Biochemist: The target is a bacterial DUF3151 domain-containing protein.

Its sequence is: MSEVTFNKGKIPETRLPNEDPSFEQKMKDLRDNESDDRHSMLLSLASKNPESIAIWCVLGLSSTDRMESYAYFRVAYHRGLDSLRKNGWRGSGFVRWEHESNRYFLFALNQLAVISREIGDYAEAERCSLFLRQLEPNWDQLQIDSL

The starting minibinder is: MSRRRLERWVAETRRAARRDRSTYPLALALLIVLFVRRLGRAGRPRELQREAIRALSRADADPAAYPRLLDEVERRLARYERELRA

Backbone model:
Amino acid sequence: MSEVTFNKGKIPETRLPNEDPSFEQKMKDLRDNESDDRHSMLLSLASKNPESIAIWCVLGLSSTDRMESYAYFRVAYHRGLDSLRKNGWRGSGFVRWEHESNRYFLFALNQLAVISREIGDYAEAERCSLFLRQLEPNWDQLQIDSL
Amino acid sequence: MSRRRLERWVAETRRAARRDRSTYPLALALLIVLFVRRLGRAGRPRELQREAIRALSRADADPAAYPRLLDEVERRLARYERELRA
Repeated sequence: MSEVTFNKGKIPETRLPNEDPSFEQKMKDLRDNESDDRHSMLLSLASKNPESIAIWCVLGLSSTDRMESYAYFRVAYHRGLDSLRKNGWRGSGFVRWEHESNRYFLFALNQLAVISREIGDYAEAERCSLFLRQLEPNWDQLQIDSL
Repeated sequence: MSRRRLERWVAETRRAARRDRSTYPLALALLIVLFVRRLGRAGRPRELQREAIRALSRADADPAAYPRLLDEVERRLARYERELRA
């Protein structure tokens, strides 16, 4: 469940829907799997659940090639934007980290900024960084570096 | 997922994108994954991969450009595959 809430003196907030608990547990089990076929199993799961923000973010985390990671984080980002709009987001307002359902999307957006900087795309890095802080103004204080 | 299954999924997604514009970001991302994996094995310079990634960023700025950007990445991949065989 997610909603946009507006009242006098408060900026609207949007919260993405929770992932299905059994699907999230399956992803977590695969993510923690240290076998050589982990990434292949995650990618197969994504092919069966292509609308999931979480699976694409997890793929980005599990990839050893930063360019491949970028592609996966970009899908997570797009899926997240689609979901935000379906849940009332109109281009402004907060999407806060404190709600676990938002975390995969925010993390993917941060990774787009980080990787864009690594490859010298400074305009895209700045755009992603500013957008992230628009959505979660407290981002820098949270010191997020992992999921 | 085997390399053959990934290639099939890429092809399916590229076809779907031509009928449904909402699938262009996925189609482009998967094509780039295939691109990165093939070029990585061949030792290709990363500037080609960087340009494909930049296409994803441009698509975010102008969704109407998705068909052109997808075609551009496809043409670049096809050209590089021919060059690798030469």

Structural biologist: All structures and binding effects here are computed predictions, not laboratory measurements.

Biochemist: What does Arg44Leu do to the binder?

Structural biologist: Computed binding goes down sharply. Arg44 sits in a loop with no steady target contact, yet the variant cannot be placed confidently on the target. The contacts don't explain this.

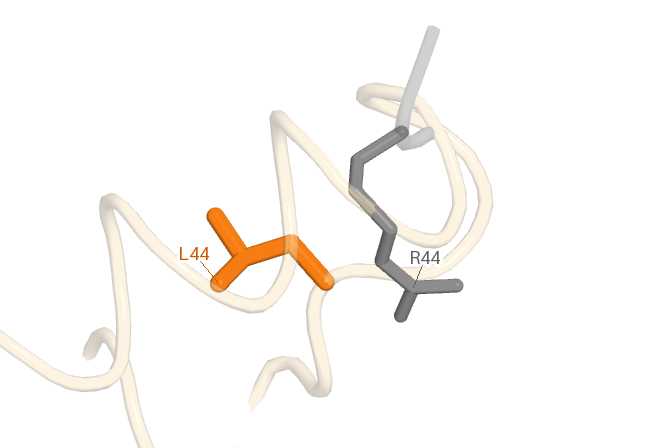
Arg44Leu, with the old side chain gray and the new one orange; target residues, blue elsewhere, are too distant to appear. Only one of the repeated predictions is pictured each time, with dashes for its possible hydrogen bonds; the discussion ignores those that don't recur across predictions.

Biochemist: And Arg37His, in helix 2?

Structural biologist: It is a far poorer predicted binder. Arg37 forms a hydrogen bond to target His39 and a salt bridge with target Glu68. The variant has no reliable pose, perhaps because histidine is shorter and mostly neutral.

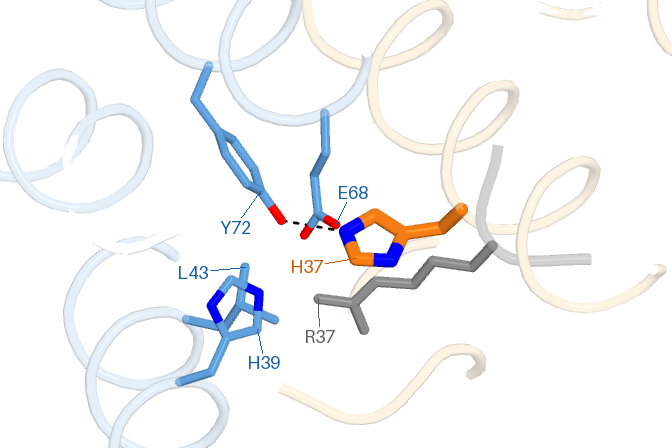
Arg37His beside target His39, Leu43, Glu68 and Tyr72.

Biochemist: What about Trp9Arg, in helix 1?

Structural biologist: It is predicted to impair binding severely. Trp9 rests against target Leu43, Ala46, Ser47 and Trp56. A charged, flexible side chain probably suits this largely nonpolar patch badly, and the binder's placement becomes uncertain.

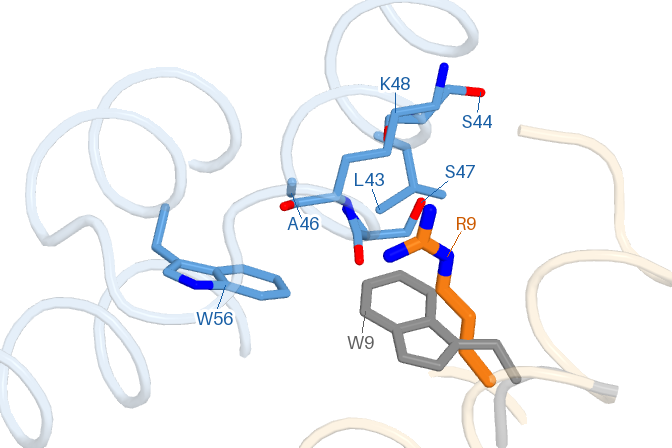
Trp9Arg with nearby target residues, including Leu43, Ser47 and Trp56.

Biochemist: How does Asp60Asn fare, in helix 3?

Structural biologist: It is computed to be highly unfavorable. Asparagine keeps the hydrogen bond to target His78 but loses the salt bridge with target Arg74, while binder Arg50 and Ser57 lose contacts too. That bridge seems to outweigh any repulsion between aspartate and target Glu124.

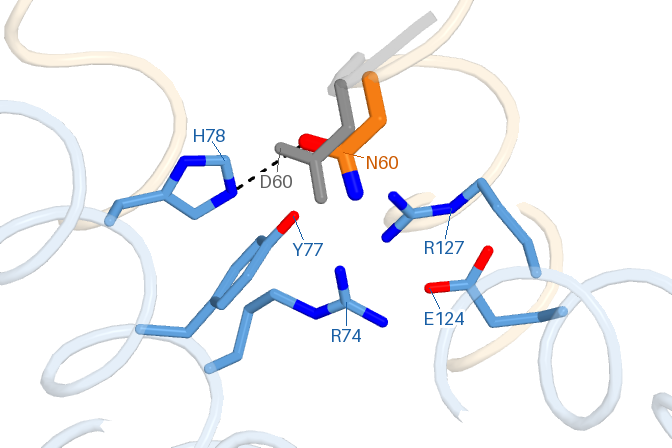
Asp60Asn among target Arg74, Tyr77, His78, Glu124 and Arg127.

Biochemist: And Ala29Lys, in helix 2?

Structural biologist: It is predicted to be very harmful. Ala29 fits against target Ala71, where there is probably little room for lysine, and no convincing complex emerges.

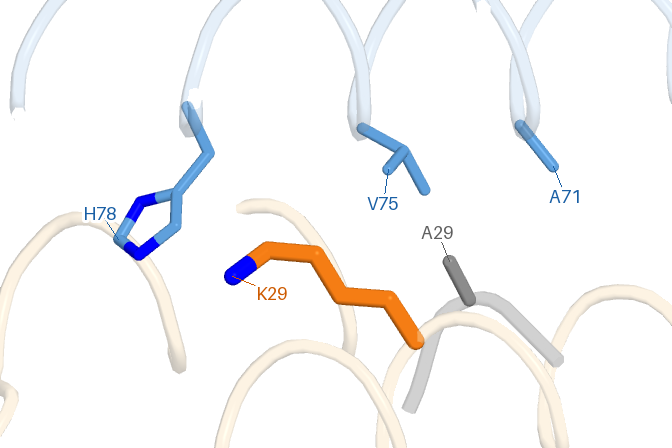
Ala29Lys facing target Ala71, Val75 and His78.

Biochemist: What happens with Tyr66Val, in helix 4?

Structural biologist: Computed binding drops steeply, leaving no dependable pose. Tyr66 only grazes target His78, so direct contact hardly accounts for the loss.

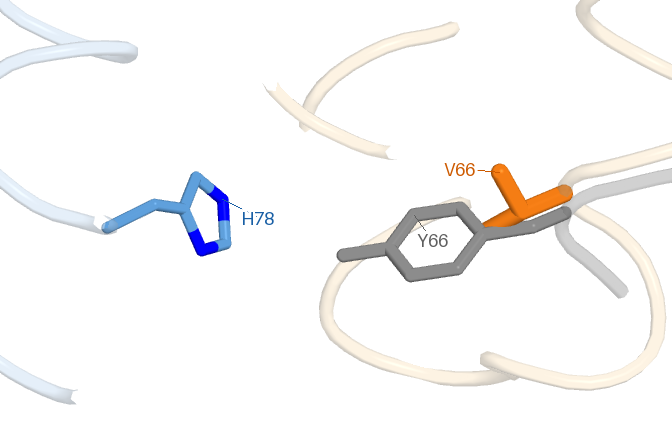
Tyr66Val near target His78.

Biochemist: What about Trp9Ala?

Structural biologist: This is a much poorer predicted binder, with an uncertain placement. A methyl group presumably cannot cover the surface that tryptophan spans between target Leu43 and Trp56.

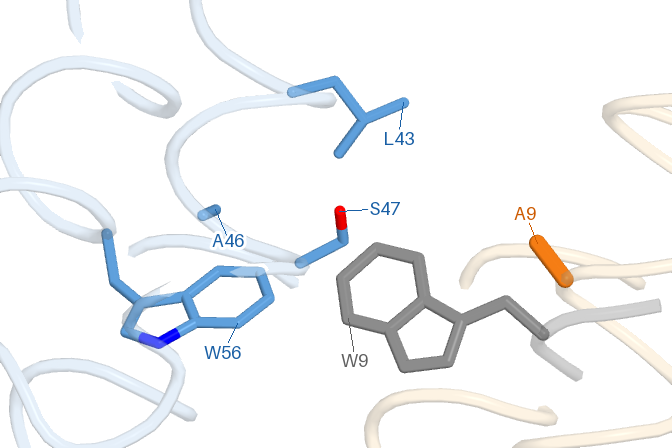
Trp9Ala opposite target Leu43, Ala46, Ser47 and Trp56.

Biochemist: And Trp9Glu?

Structural biologist: It is computed to be strongly unfavorable, again without a trustworthy pose. Both charges fare badly here, suggesting that the patch prefers a broad nonpolar partner.

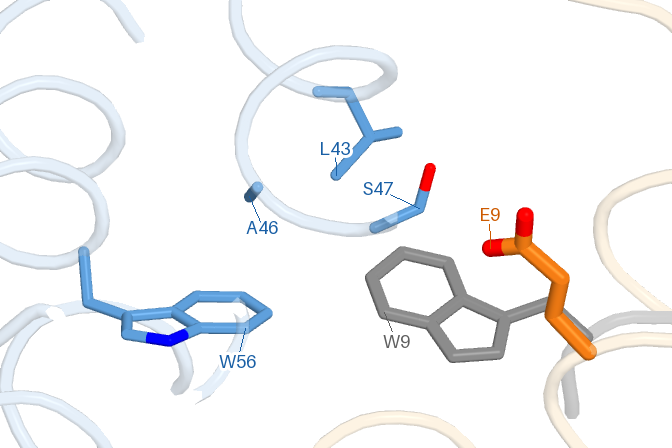
Trp9Glu beside target Leu43, Ala46, Ser47 and Trp56.

Biochemist: What does Met1Arg do at the N terminus?

Structural biologist: It is predicted to impair binding greatly. Met1 makes backbone hydrogen bonds with target Ser40 and leans on target Leu43. Arginine may suit that leucine less well, though the variant's pose is too uncertain to tell.

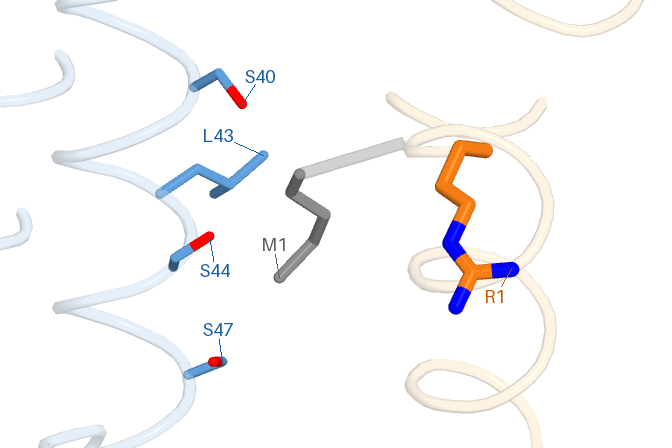
Met1Arg with target Ser40, Leu43, Ser44 and Ser47.

Biochemist: And Arg21Pro, in helix 2?

Structural biologist: It is a far better predicted binder and becomes the parent sequence. Neither residue steadily touches the target, so contacts offer no explanation. Proline may stiffen the beginning of the helix.

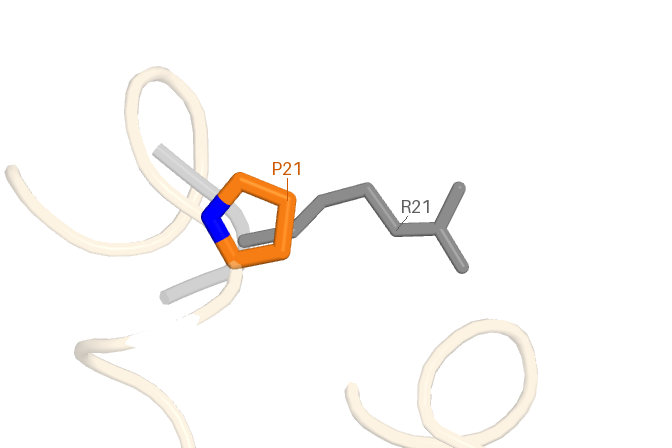
Arg21Pro, with no target residue close enough to draw.

Biochemist: How does Trp9Ala fare with Pro21 present?

Structural biologist: Computed binding again falls sharply, with no reliable pose. Pro21 apparently cannot make up for losing tryptophan's packing.

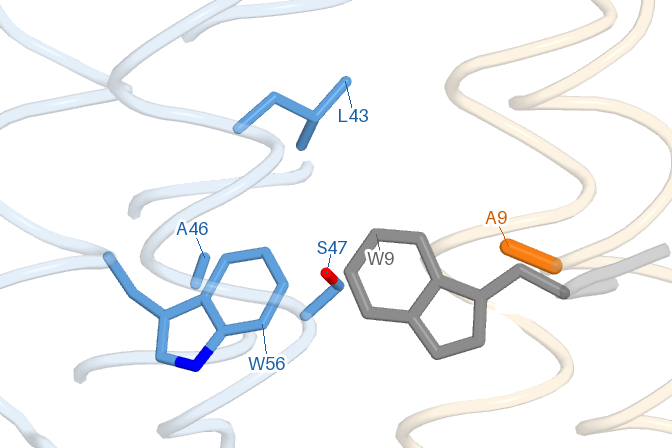
Trp9Ala near target Leu43, Ala46, Ser47 and Trp56.

Biochemist: And Arg44Leu on this parent sequence?

Structural biologist: Now it is predicted to be helpful, and it is carried forward. Here Arg44 has a salt bridge with target Asp65, whereas leucine just brushes target Met67. Binder Arg46 gains contact with target Ile119, and binder Ile53 with target Asp121 and Glu124, while binder Leu56 and Ser57 lose some packing. Binder Asp60 also no longer sits near the like charge of Glu124. Given the mutation's earlier result, the benefit may reflect helix 3 settling differently when Pro21 is present.

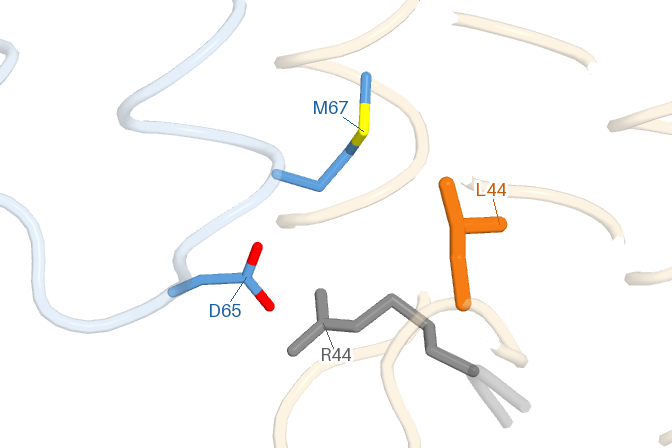
Arg44Leu beside target Asp65 and Met67.

Biochemist: What about Trp9Thr?

Structural biologist: It is predicted to be harmful. Threonine hydrogen-bonds to target Ser47 but gives up tryptophan's broad packing, and binder Met1 lets go of target Ser40 and Leu43. New contacts from binder Arg5 and Arg37 apparently don't compensate.

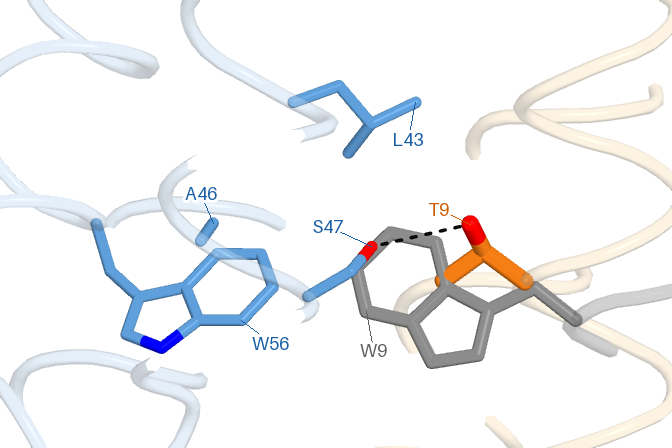
Trp9Thr facing target Leu43, Ala46, Ser47 and Trp56.

Biochemist: And Leu56Phe, in helix 3?

Structural biologist: It is predicted to improve binding and joins the parent sequence. Phenylalanine lies against target Tyr70 and Arg74 as leucine does, although a backbone hydrogen bond to Arg74 goes. Binder Ala52 now meets target Met67. Binder Asp60 trades its hydrogen bond to target His78 for a salt bridge with target Arg127, and is near target Glu124 again. The aromatic ring or the added bridge may supply the gain.

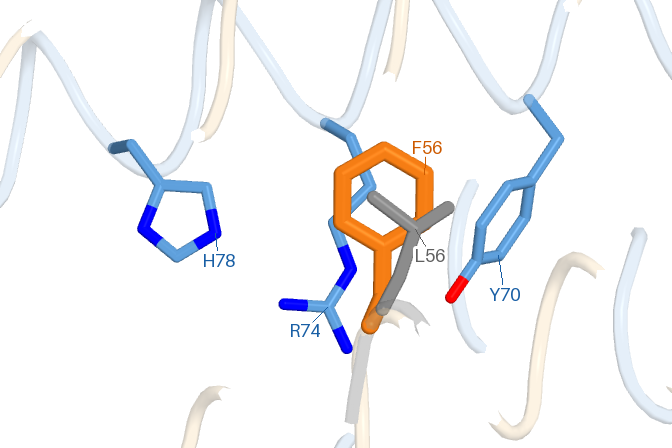
Leu56Phe with target Tyr70, Arg74 and His78.

Biochemist: What does Ala29Tyr do?

Structural biologist: It is computed to be very unfavorable. Tyrosine reaches beyond target Ala71 to Arg74, Val75 and His78, hydrogen-bonding to the last, while binder Arg50 loses touch with target Gly120. The added contacts don't explain a decline, but as with lysine, bulk may disturb a close fit.

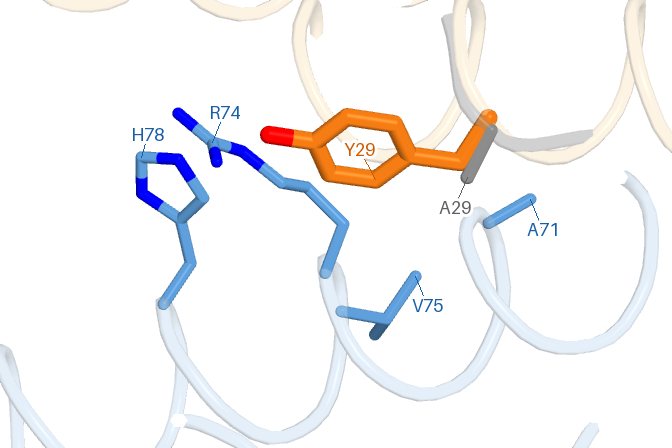
Ala29Tyr among target Ala71, Arg74, Val75 and His78.

Biochemist: How about Ile53Arg, in helix 3?

Structural biologist: It is predicted to be harmless but no real gain, so the parent sequence keeps isoleucine. Arginine retains contact with target Met67, Tyr70 and Ile119, though not Asp121 or Glu124. Binder Arg46, Gln49 and Arg50 lose their packing against Ile119, while binder Ile32 reaches target Ala71. Arginine's aliphatic stem may stand in for isoleucine.

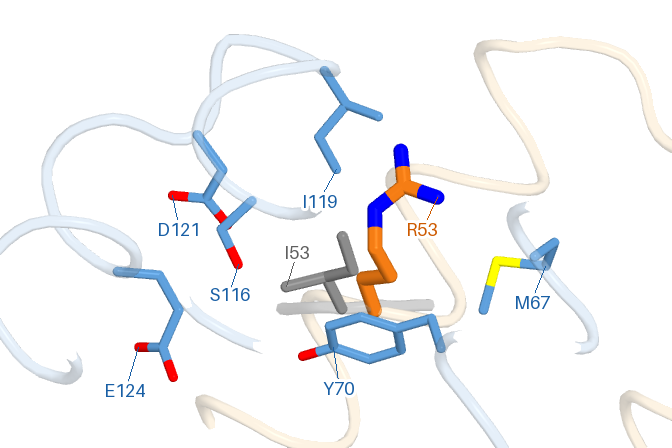
Ile53Arg with surrounding target residues, including Met67, Tyr70 and Ile119.

Biochemist: And Tyr66Ser?

Structural biologist: Computed binding goes down a long way. The light touch on target His78 disappears and the binder shifts: its Leu26 moves from target Trp56 to Arg79, and its Ala29 from target Ala71 to Arg74 and Val75. Together with the valine variant, this suggests that tyrosine supports the binder's shape or orientation.

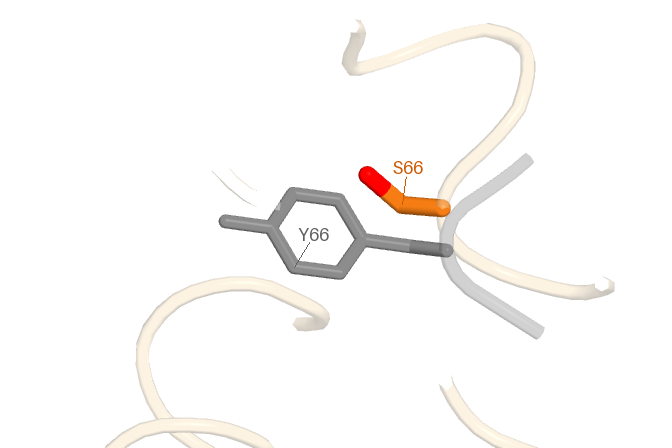
Tyr66Ser, with no target residue near enough to show.

Biochemist: Which design comes out best overall?

Structural biologist: Arg21Pro + Arg44Leu + Leu56Phe, a far better predicted binder than the start, with a confidently modelled interface.

Its sequence is: MSRRRLERWVAETRRAARRDPSTYPLALALLIVLFVRRLGRAGLPRELQREAIRAFSRADADPAAYPRLLDEVERRLARYERELRA

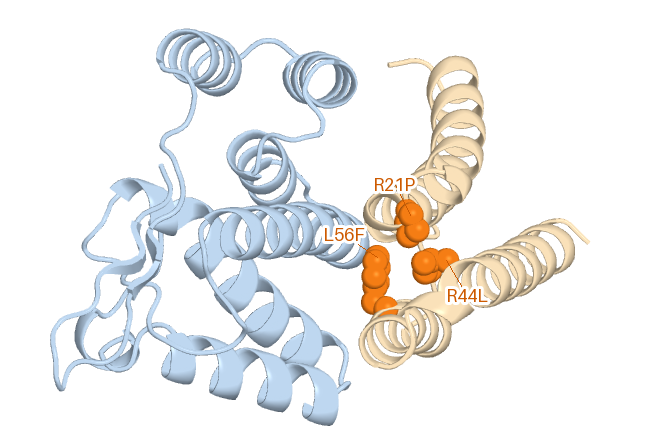
The final complex, with the target pale blue, the binder pale orange and the mutated side chains as orange spheres.

Biochemist: So what does this target want from a binder?

Structural biologist: The predictions favor nonpolar packing flanked by salt bridges. On the binder, that means a large aromatic, Trp9, over target Leu43 and Trp56, with Met1 and Leu26 alongside, and a small Ala29 against target Ala71. Binder Ile53 covers target Met67, Tyr70 and Ile119, though arginine is tolerated there, and aromatic Phe56 suits target Tyr70 and Arg74. The favored charges are positive at binder position 37, for target Glu68, and negative at 60, for target Arg74 and Arg127.

They also favor binder Pro21 and Tyr66 despite little or no direct contact, and Leu44 only once Pro21 is present. They argue against small or charged residues at 9, bulk at 29, arginine at 1, removing the charge at 37 or 60, and shrinking Tyr66.